Tuning a nanobody against the ribonuclease VapC

The starting design was a 118-residue nanobody that sat with all three binding loops against a mostly helical patch of ribonuclease VapC from the Microgenomates group. Nothing was measured in a lab: the structures were predicted, and each mutation's effect was judged by calculation.

Target sequence: MDKFLIDSDIIIWYLKGRDKEVQLLEELSRKGELFTSVVTIAEIRAGLTKDAKKIIRELKNIFKPLDITEEIAELTGEFKQKYKLDIADMFIAATAVVNKLTLVTYNKKHFSMPQIKLYSVSTPR

Starting nanobody: QVKLEESGGGLVQAGGSLRLSCAASGSIDIGTRVGWFRQAPGKEREFVADISWGRGNTYYADSVKGRFTIYRDNYKNTVYLQMNSLKPEDTAVYYCNARNRLRKLDYWGQGTQVTVSS

This is the structural model for those sequences.
Amino acid sequence: MDKFLIDSDIIIWYLKGRDKEVQLLEELSRKGELFTSVVTIAEIRAGLTKDAKKIIRELKNIFKPLDITEEIAELTGEFKQKYKLDIADMFIAATAVVNKLTLVTYNKKHFSMPQIKLYSVSTPR
Amino acid sequence: QVKLEESGGGLVQAGGSLRLSCAASGSIDIGTRVGWFRQAPGKEREFVADISWGRGNTYYADSVKGRFTIYRDNYKNTVYLQMNSLKPEDTAVYYCNARNRLRKLDYWGQGTQVTVSS
Repeated sequence: MDKFLIDSDIIIWYLKGRDKEVQLLEELSRKGELFTSVVTIAEIRAGLTKDAKKIIRELKNIFKPLDITEEIAELTGEFKQKYKLDIADMFIAATAVVNKLTLVTYNKKHFSMPQIKLYSVSTPR
Repeated sequence: QVKLEESGGGLVQAGGSLRLSCAASGSIDIGTRVGWFRQAPGKEREFVADISWGRGNTYYADSVKGRFTIYRDNYKNTVYLQMNSLKPEDTAVYYCNARNRLRKLDYWGQGTQVTVSS
């Protein structure tokens, strides 16, 4: 079964009820397990004002949160030095690599590392 | 739109068992929790148990822990409540509920009567 790391943009659109993300997450959940990073949780929490604790608690019923380990932190530093992109994105990249997850994100240009497996949209043609 | 249809209620002697079913028509979002509330005459509706559609996490009211088991059939869009060791105080109308607090969606079934005789 596949293992998917879901980035914050997709979760935010899900919270807003956009059909594309509701359907995407439903499809992915049938293919495998859904994970998120504690960095992503922090990003979502930073954008919440009302009911923030309740919302974060409910998100954990959908996505299994992954902690930052020492291995992830060291790889994040290597990625930051090499790619010079936002450190939050480098934590996400390192989490995906260390845990061997397929990253699901709209921001693919920030995740060009050859070590990362990105989710491709299946198009019926 | 989700529609919920309960079944499986009835009359049972104390110590007996019943299994309630809640069939959902429509697409259930992975952020939804599906479960049961109950209401005895003259009392407020109280939480019994629910299960998350995403990860399958379960939660039970203290009064039913160890006696009731909630589970789902991934195949039929159906949630079951297995009720064992029933007591007269379990007598109530049992309502299926599907709710997604993240998207502010809340659906209720029509209820099914459970009566436990001493």

Residues are numbered sequentially along each chain, not by an antibody scheme. In the nanobody's first loop, CDR1, Asp29 hydrogen-bonded to target Tyr14, while Ile30 lay against target Leu25, Glu26 and Ile62. From CDR2, Arg55 reached along the target between Lys60 and Lys64. CDR3 set Leu102 among a group of mostly hydrophobic side chains and rested Arg103 on target Tyr14.

The first mutant combined S52N and N57L in CDR2, where Ser52 lay against target Asn61 and Asn57 only grazed it. The calculation was essentially indifferent, and the starting design stayed. Both new side chains touched Asn61, and binder Ser27 gained a hydrogen bond to target Glu26, but the extra contact brought no clear benefit.

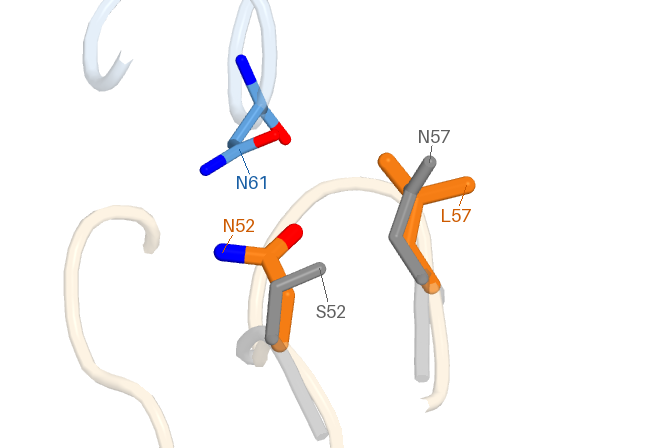
S52N and N57L beside target Asn61, with old side chains in gray, new ones in orange and the target's residue in blue. In every panel, a dashed line is a polar contact in that particular model; some don't hold up in repeat predictions, and the text doesn't count them.

L102K put a charge in CDR3, where the leucine had touched target Leu15, Ile55, Glu58 and Leu59. The calculation disfavored it. No reliable binding pose emerged, probably because a charged amine is costly to place among hydrophobic side chains, even with a glutamate nearby.

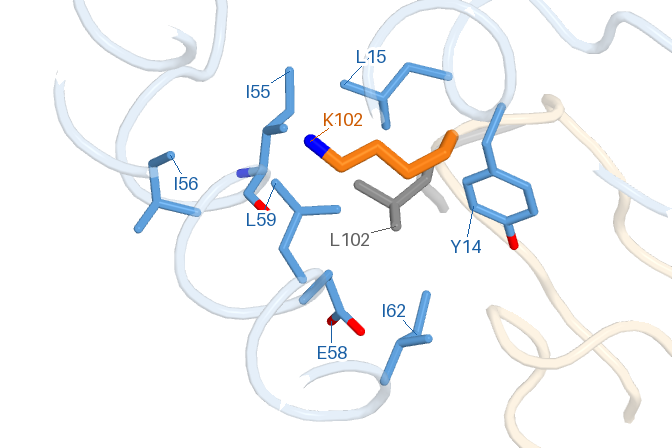
L102K laid onto the earlier pose, among target Leu15, Ile55, Glu58 and Leu59.

G54S added a small side chain to a CDR2 glycine that just brushed target Asn61. This mutant was favored and became the best design so far. The serine made light contact with target Ser29, Leu34, Asn61 and Ile62. Elsewhere, binder Arg33 settled against Asn61, while binder Arg55 lost its backbone hydrogen bond to that residue. Since serine is less flexible than glycine, the gain may have come from a change in how the loop sat.

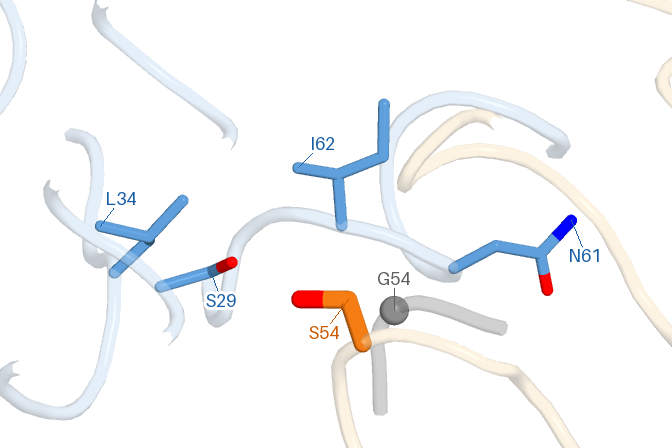
G54S with target Ser29, Leu34, Asn61 and Ile62.

The next mutant changed that serine with S54D and added R33G, removing a CDR1 arginine that leaned on target Asn61 and hydrogen-bonded to it. The pair was strongly disfavored and could not be placed with confidence. The lost bond, or a carboxylate brought near target Leu34 and Ile62, could have been responsible.

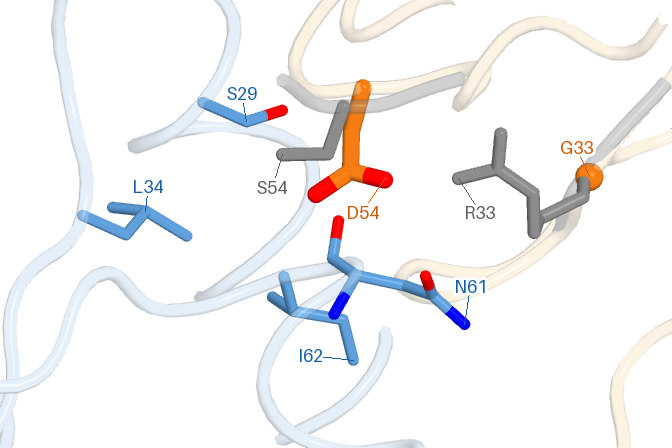
S54D and R33G laid onto the earlier pose, near target Ser29, Leu34, Asn61 and Ile62.

I30T and S52T introduced two threonines. Binder Ile30 had been nestled against target Tyr14, Leu25, Glu26 and Ile62, whereas Ser52 hardly reached target Asn61. The calculation heavily disfavored the result and gave no dependable pose. A smaller, more polar residue at the well-surrounded position 30 seemed the likelier cause, though the two changes were not separated.

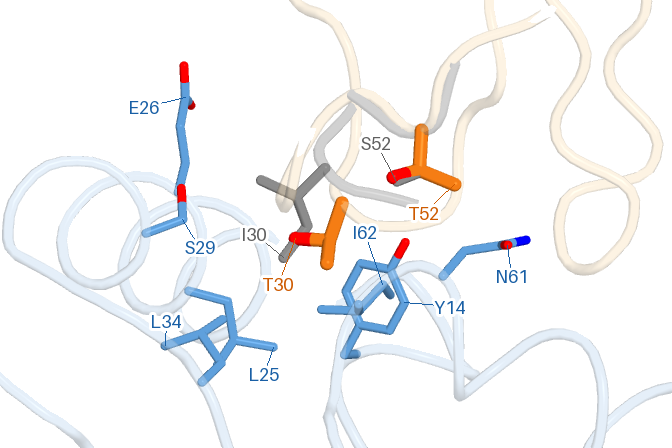
I30T and S52T laid onto the earlier pose, with target Tyr14, Leu25, Glu26, Asn61 and Ile62.

R103V shortened the CDR3 arginine that lay across target Tyr14 and Gly17. This one change was strongly disfavored, leaving the nanobody's placement uncertain. Arginine offers a long chain and a flat end that can lie on an aromatic ring, and a short, branched valine probably could not cover the same surface.

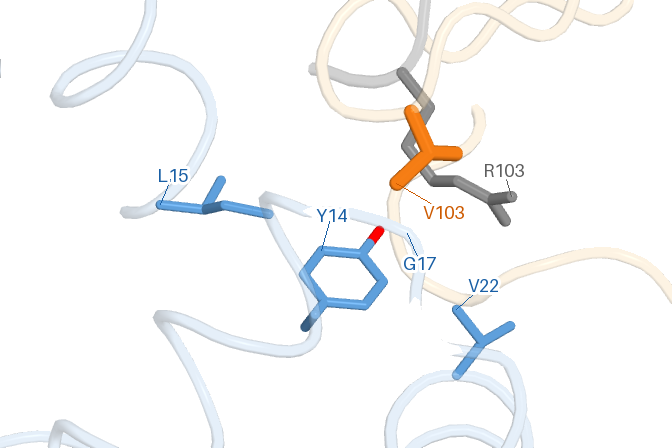
R103V beside target Tyr14, Leu15, Gly17 and Val22.

R103F replaced the same arginine and came with S27Y, at a CDR1 serine that skimmed target Glu26. The calculation favored the pair, and both joined Ser54 in the best design so far. Phe103 kept the contacts with target Tyr14 and Gly17, and Tyr27 pressed against Glu26. Meanwhile, binder Asn100 lost its hydrogen bond to Tyr14, and Leu102 lost touch with target Leu59. Broad aromatic surfaces may have outweighed those losses, but neither ring could be credited alone.

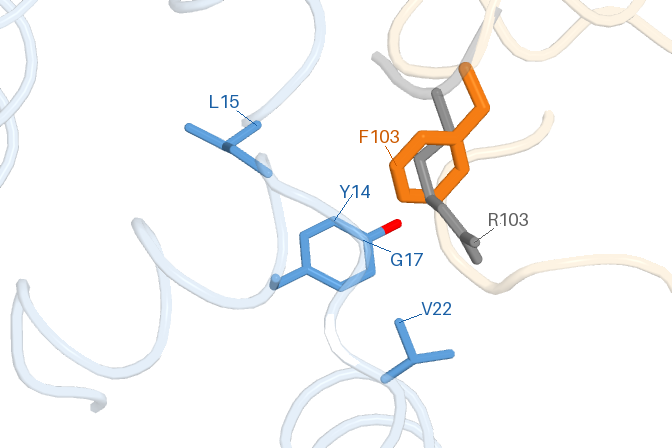
R103F beside target Tyr14, Leu15, Gly17 and Val22.

G31L and L102V enlarged one binder residue and trimmed another. Gly31 had sat just within reach of target Tyr14, Asn61 and Ile62, and Leu102 against target Leu15, Ile55 and Glu58. The mutant was disfavored by a wide margin and had no trustworthy pose. Leucine may have crowded the space beside CDR1, or valine may have fallen short of the hydrophobic patch.

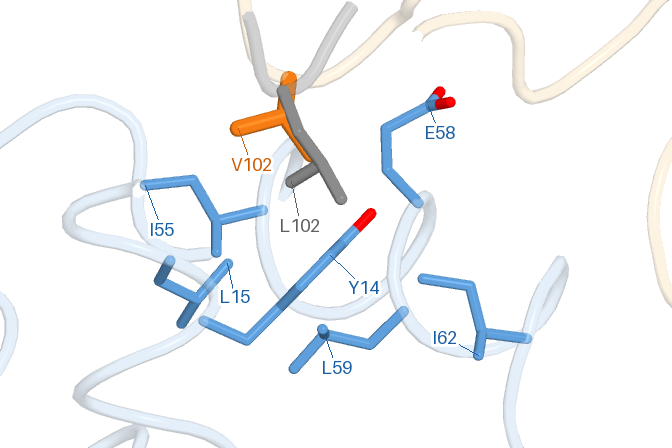
L102V laid onto the earlier pose, among target Leu15, Ile55 and Glu58.

L102F made that same leucine larger, while S52G removed the CDR2 serine resting on target Asn61. The calculation strongly disfavored this combination too. With no firm pose to inspect, the reason remained a guess: the ring may have been too bulky for its site, or glycine may have loosened CDR2.

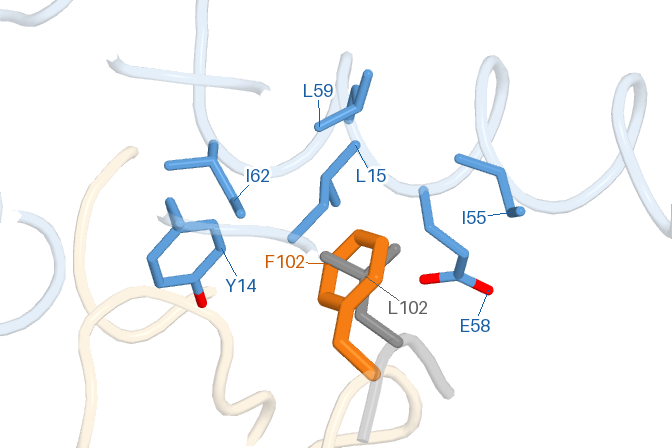
L102F among target Leu15, Ile55, Glu58 and Leu59.

R55L replaced the CDR2 arginine that hydrogen-bonded to the backbone of target Lys60 and ran along Asn61, Ile62, Phe63 and Lys64. It was sharply disfavored, and the prediction no longer placed the nanobody reliably. Leucine has neither arginine's reach nor its side-chain hydrogen bond donors, and this stretch of target backbone probably called for both.

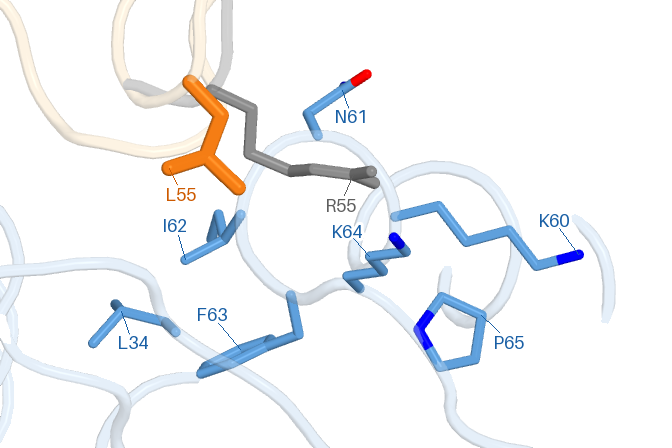
R55L laid onto the earlier pose, along target Lys60 through Pro65.

R33F and F103L altered the binder's arginine bonded to target Asn61 and its ring on target Tyr14 and Gly17. The calculation came out heavily against them, with no convincing pose. Phenylalanine could not supply arginine's hydrogen bond, and leucine lacked a flat face to offer Tyr14, so either might explain the drop.

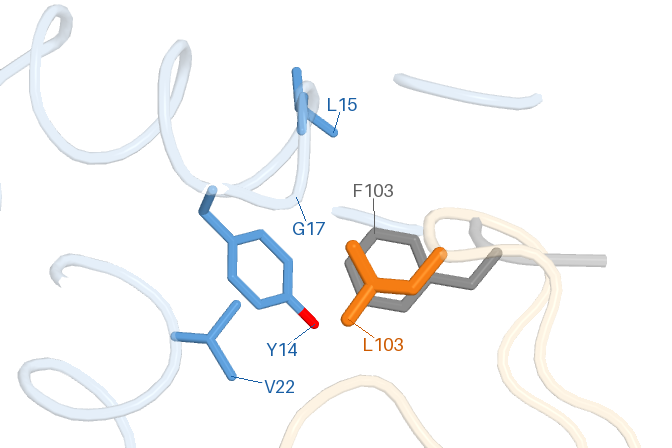
F103L beside target Tyr14, Leu15, Gly17 and Val22.

S54I and L102I brought in two isoleucines. Binder Ser54 had only faint contact with target Ser29 and Asn61, while Leu102 still met target Leu15, Ile55 and Glu58. Favored by the calculation, this mutant became the best design so far. Ile54 fitted against target Ser29 and Ile62, and Ile102 kept Leu15 and Glu58 but gave up Ile55. Fuller hydrophobic contact at position 54 was a plausible reason, although neither mutation was tried by itself.

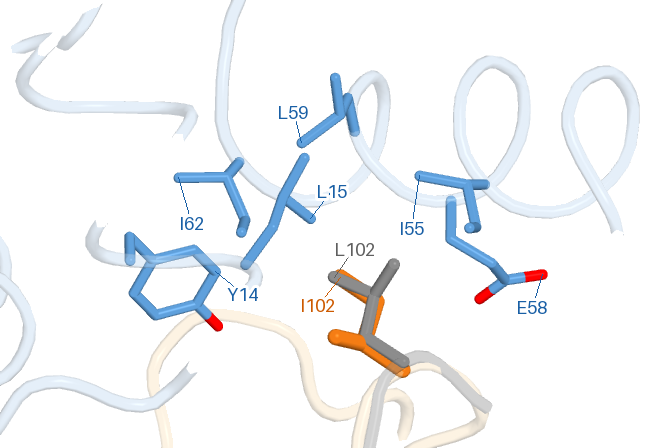
L102I among target Leu15, Ile55, Glu58 and Leu59.

Y27S returned the tyrosine on target Glu26 to serine, and R33L replaced the arginine bonded to target Asn61. Together these CDR1 changes were strongly disfavored and yielded no secure pose. Earlier designs had held a pose with Ser27, which cast more suspicion on the loss of Arg33 and its hydrogen bond.

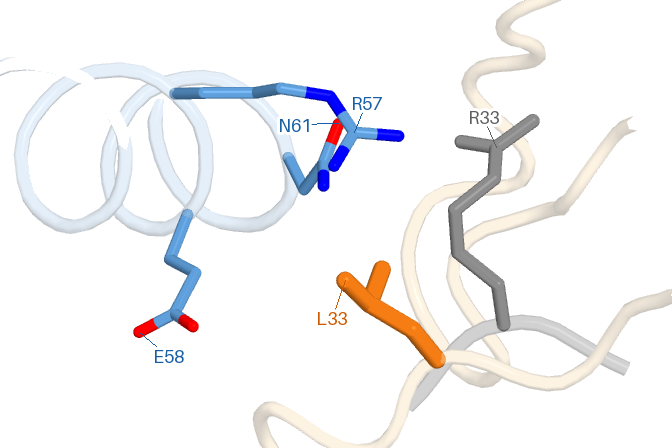
R33L near target Arg57, Glu58 and Asn61.

Y27L changed the same tyrosine, this time alongside R101H, at a CDR3 arginine lying against target Lys54 and Glu58. The calculation disfavored the mutant. Leu27 made no consistent contact with the target. His101 kept both of the arginine's neighbors, and the backbones of binder residues 101 and 102 gained hydrogen bonds to Glu58. Those bonds apparently did not make up for losing the tyrosine's contact, the arginine's charge near Glu58, or both.

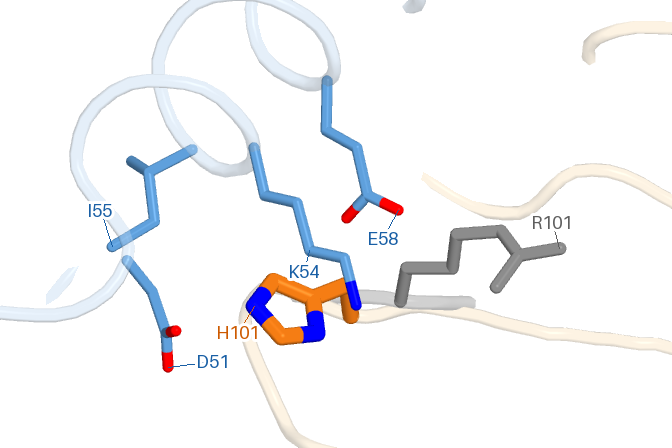
R101H with target Asp51, Lys54, Ile55 and Glu58.

I30G removed the binder side chain that met target Tyr14, Leu25, Glu26 and Ile62, and F103M swapped the ring on Tyr14 and Gly17 for a flexible chain. This mutant was greatly disfavored, and its position on the target was unresolved. Both changes probably took away hydrophobic cover around Tyr14.

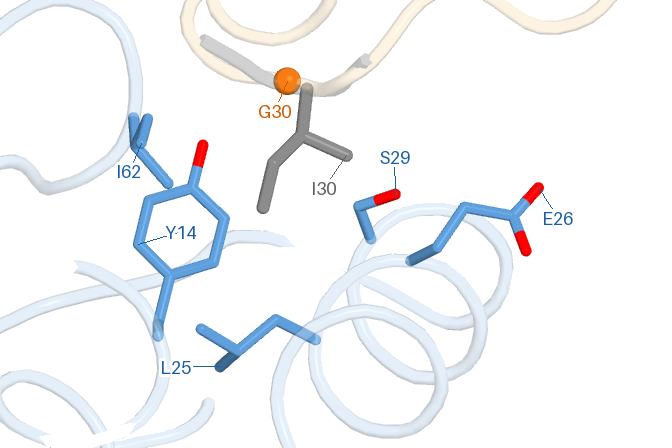
I30G laid onto the earlier pose, with target Tyr14, Leu25, Glu26 and Ile62.

I54T and F103V shrank two binder residues, the first touching target Ser29 and Ile62 and the second target Tyr14 and Gly17. The calculation strongly disfavored them and offered no reliable pose. Valine at 103 had already fared badly alone, whereas a small polar serine had been acceptable at 54, so F103V was the likelier cause.

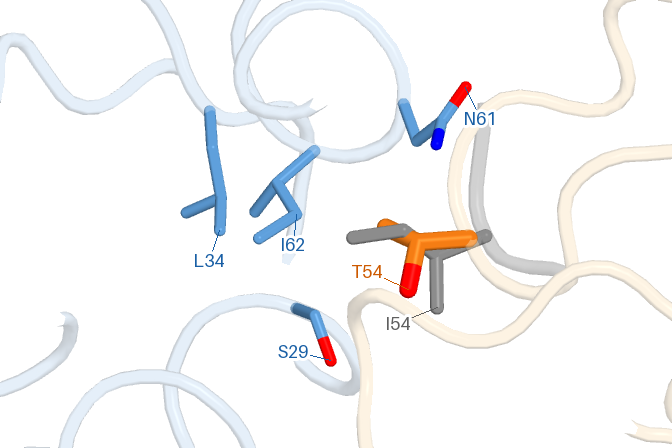
I54T laid onto the earlier pose, near target Ser29, Leu34, Asn61 and Ile62.

I30Q placed an amide where the isoleucine had met target Tyr14, Leu25, Glu26 and Ile62, and N100A trimmed a CDR3 asparagine that by then only grazed Tyr14. The pair was heavily disfavored, again without a credible pose. A polar group in a largely hydrophobic site may have been the problem, though Asn100 could also have helped shape its loop.

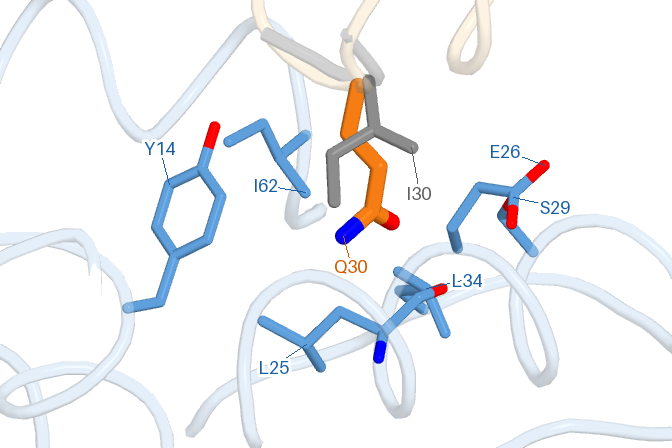
I30Q laid onto the earlier pose, with target Tyr14, Leu25, Glu26 and Ile62.

The best design overall carried S27Y, G54I (by way of serine), L102I and R103F. The calculation favored it far above the starting nanobody, and its interface was predicted with moderate confidence.

Final nanobody: QVKLEESGGGLVQAGGSLRLSCAASGYIDIGTRVGWFRQAPGKEREFVADISWIRGNTYYADSVKGRFTIYRDNYKNTVYLQMNSLKPEDTAVYYCNARNRIFKLDYWGQGTQVTVSS

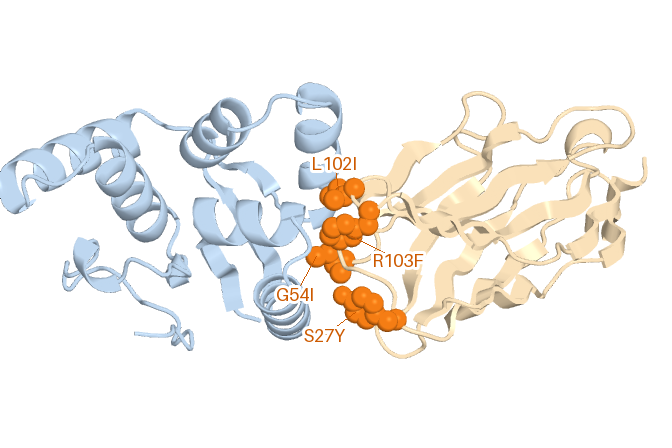
The final complex, with the target in pale blue, the nanobody in pale orange and the side chains that differ from the start as orange spheres.

Against this face of VapC, the predictions favored hydrophobic side chains of well-matched size: binder Ile30 against target Tyr14, Leu25 and Ile62, Ile54 against target Ser29 and Ile62, and isoleucine or leucine at 102 beside target Leu15. Target Tyr14 also took a hydrogen bond from binder Asp29 and seemed best covered by a flat group at 103, either phenylalanine or arginine. Tyrosine at binder position 27 added contact with target Glu26. The predictions also favored keeping the binder's arginines, with Arg55 bonded to the backbone of target Lys60 and Phe63, Arg33 bonded to target Asn61 and, less certainly, Arg101 beside target Glu58.

The clearest things to avoid, each disfavored on its own, were lysine at binder position 102, valine at 103 and leucine at 55. Paired mutations also argued, less directly, against small or polar residues at 30, bulk at 31, valine or phenylalanine at 102, and giving up Arg33. Extra hydrogen bonds did not by themselves mark a better design, and the predictions leaned toward mutants that filled out the contact surface while keeping Arg33 and Arg55 in place.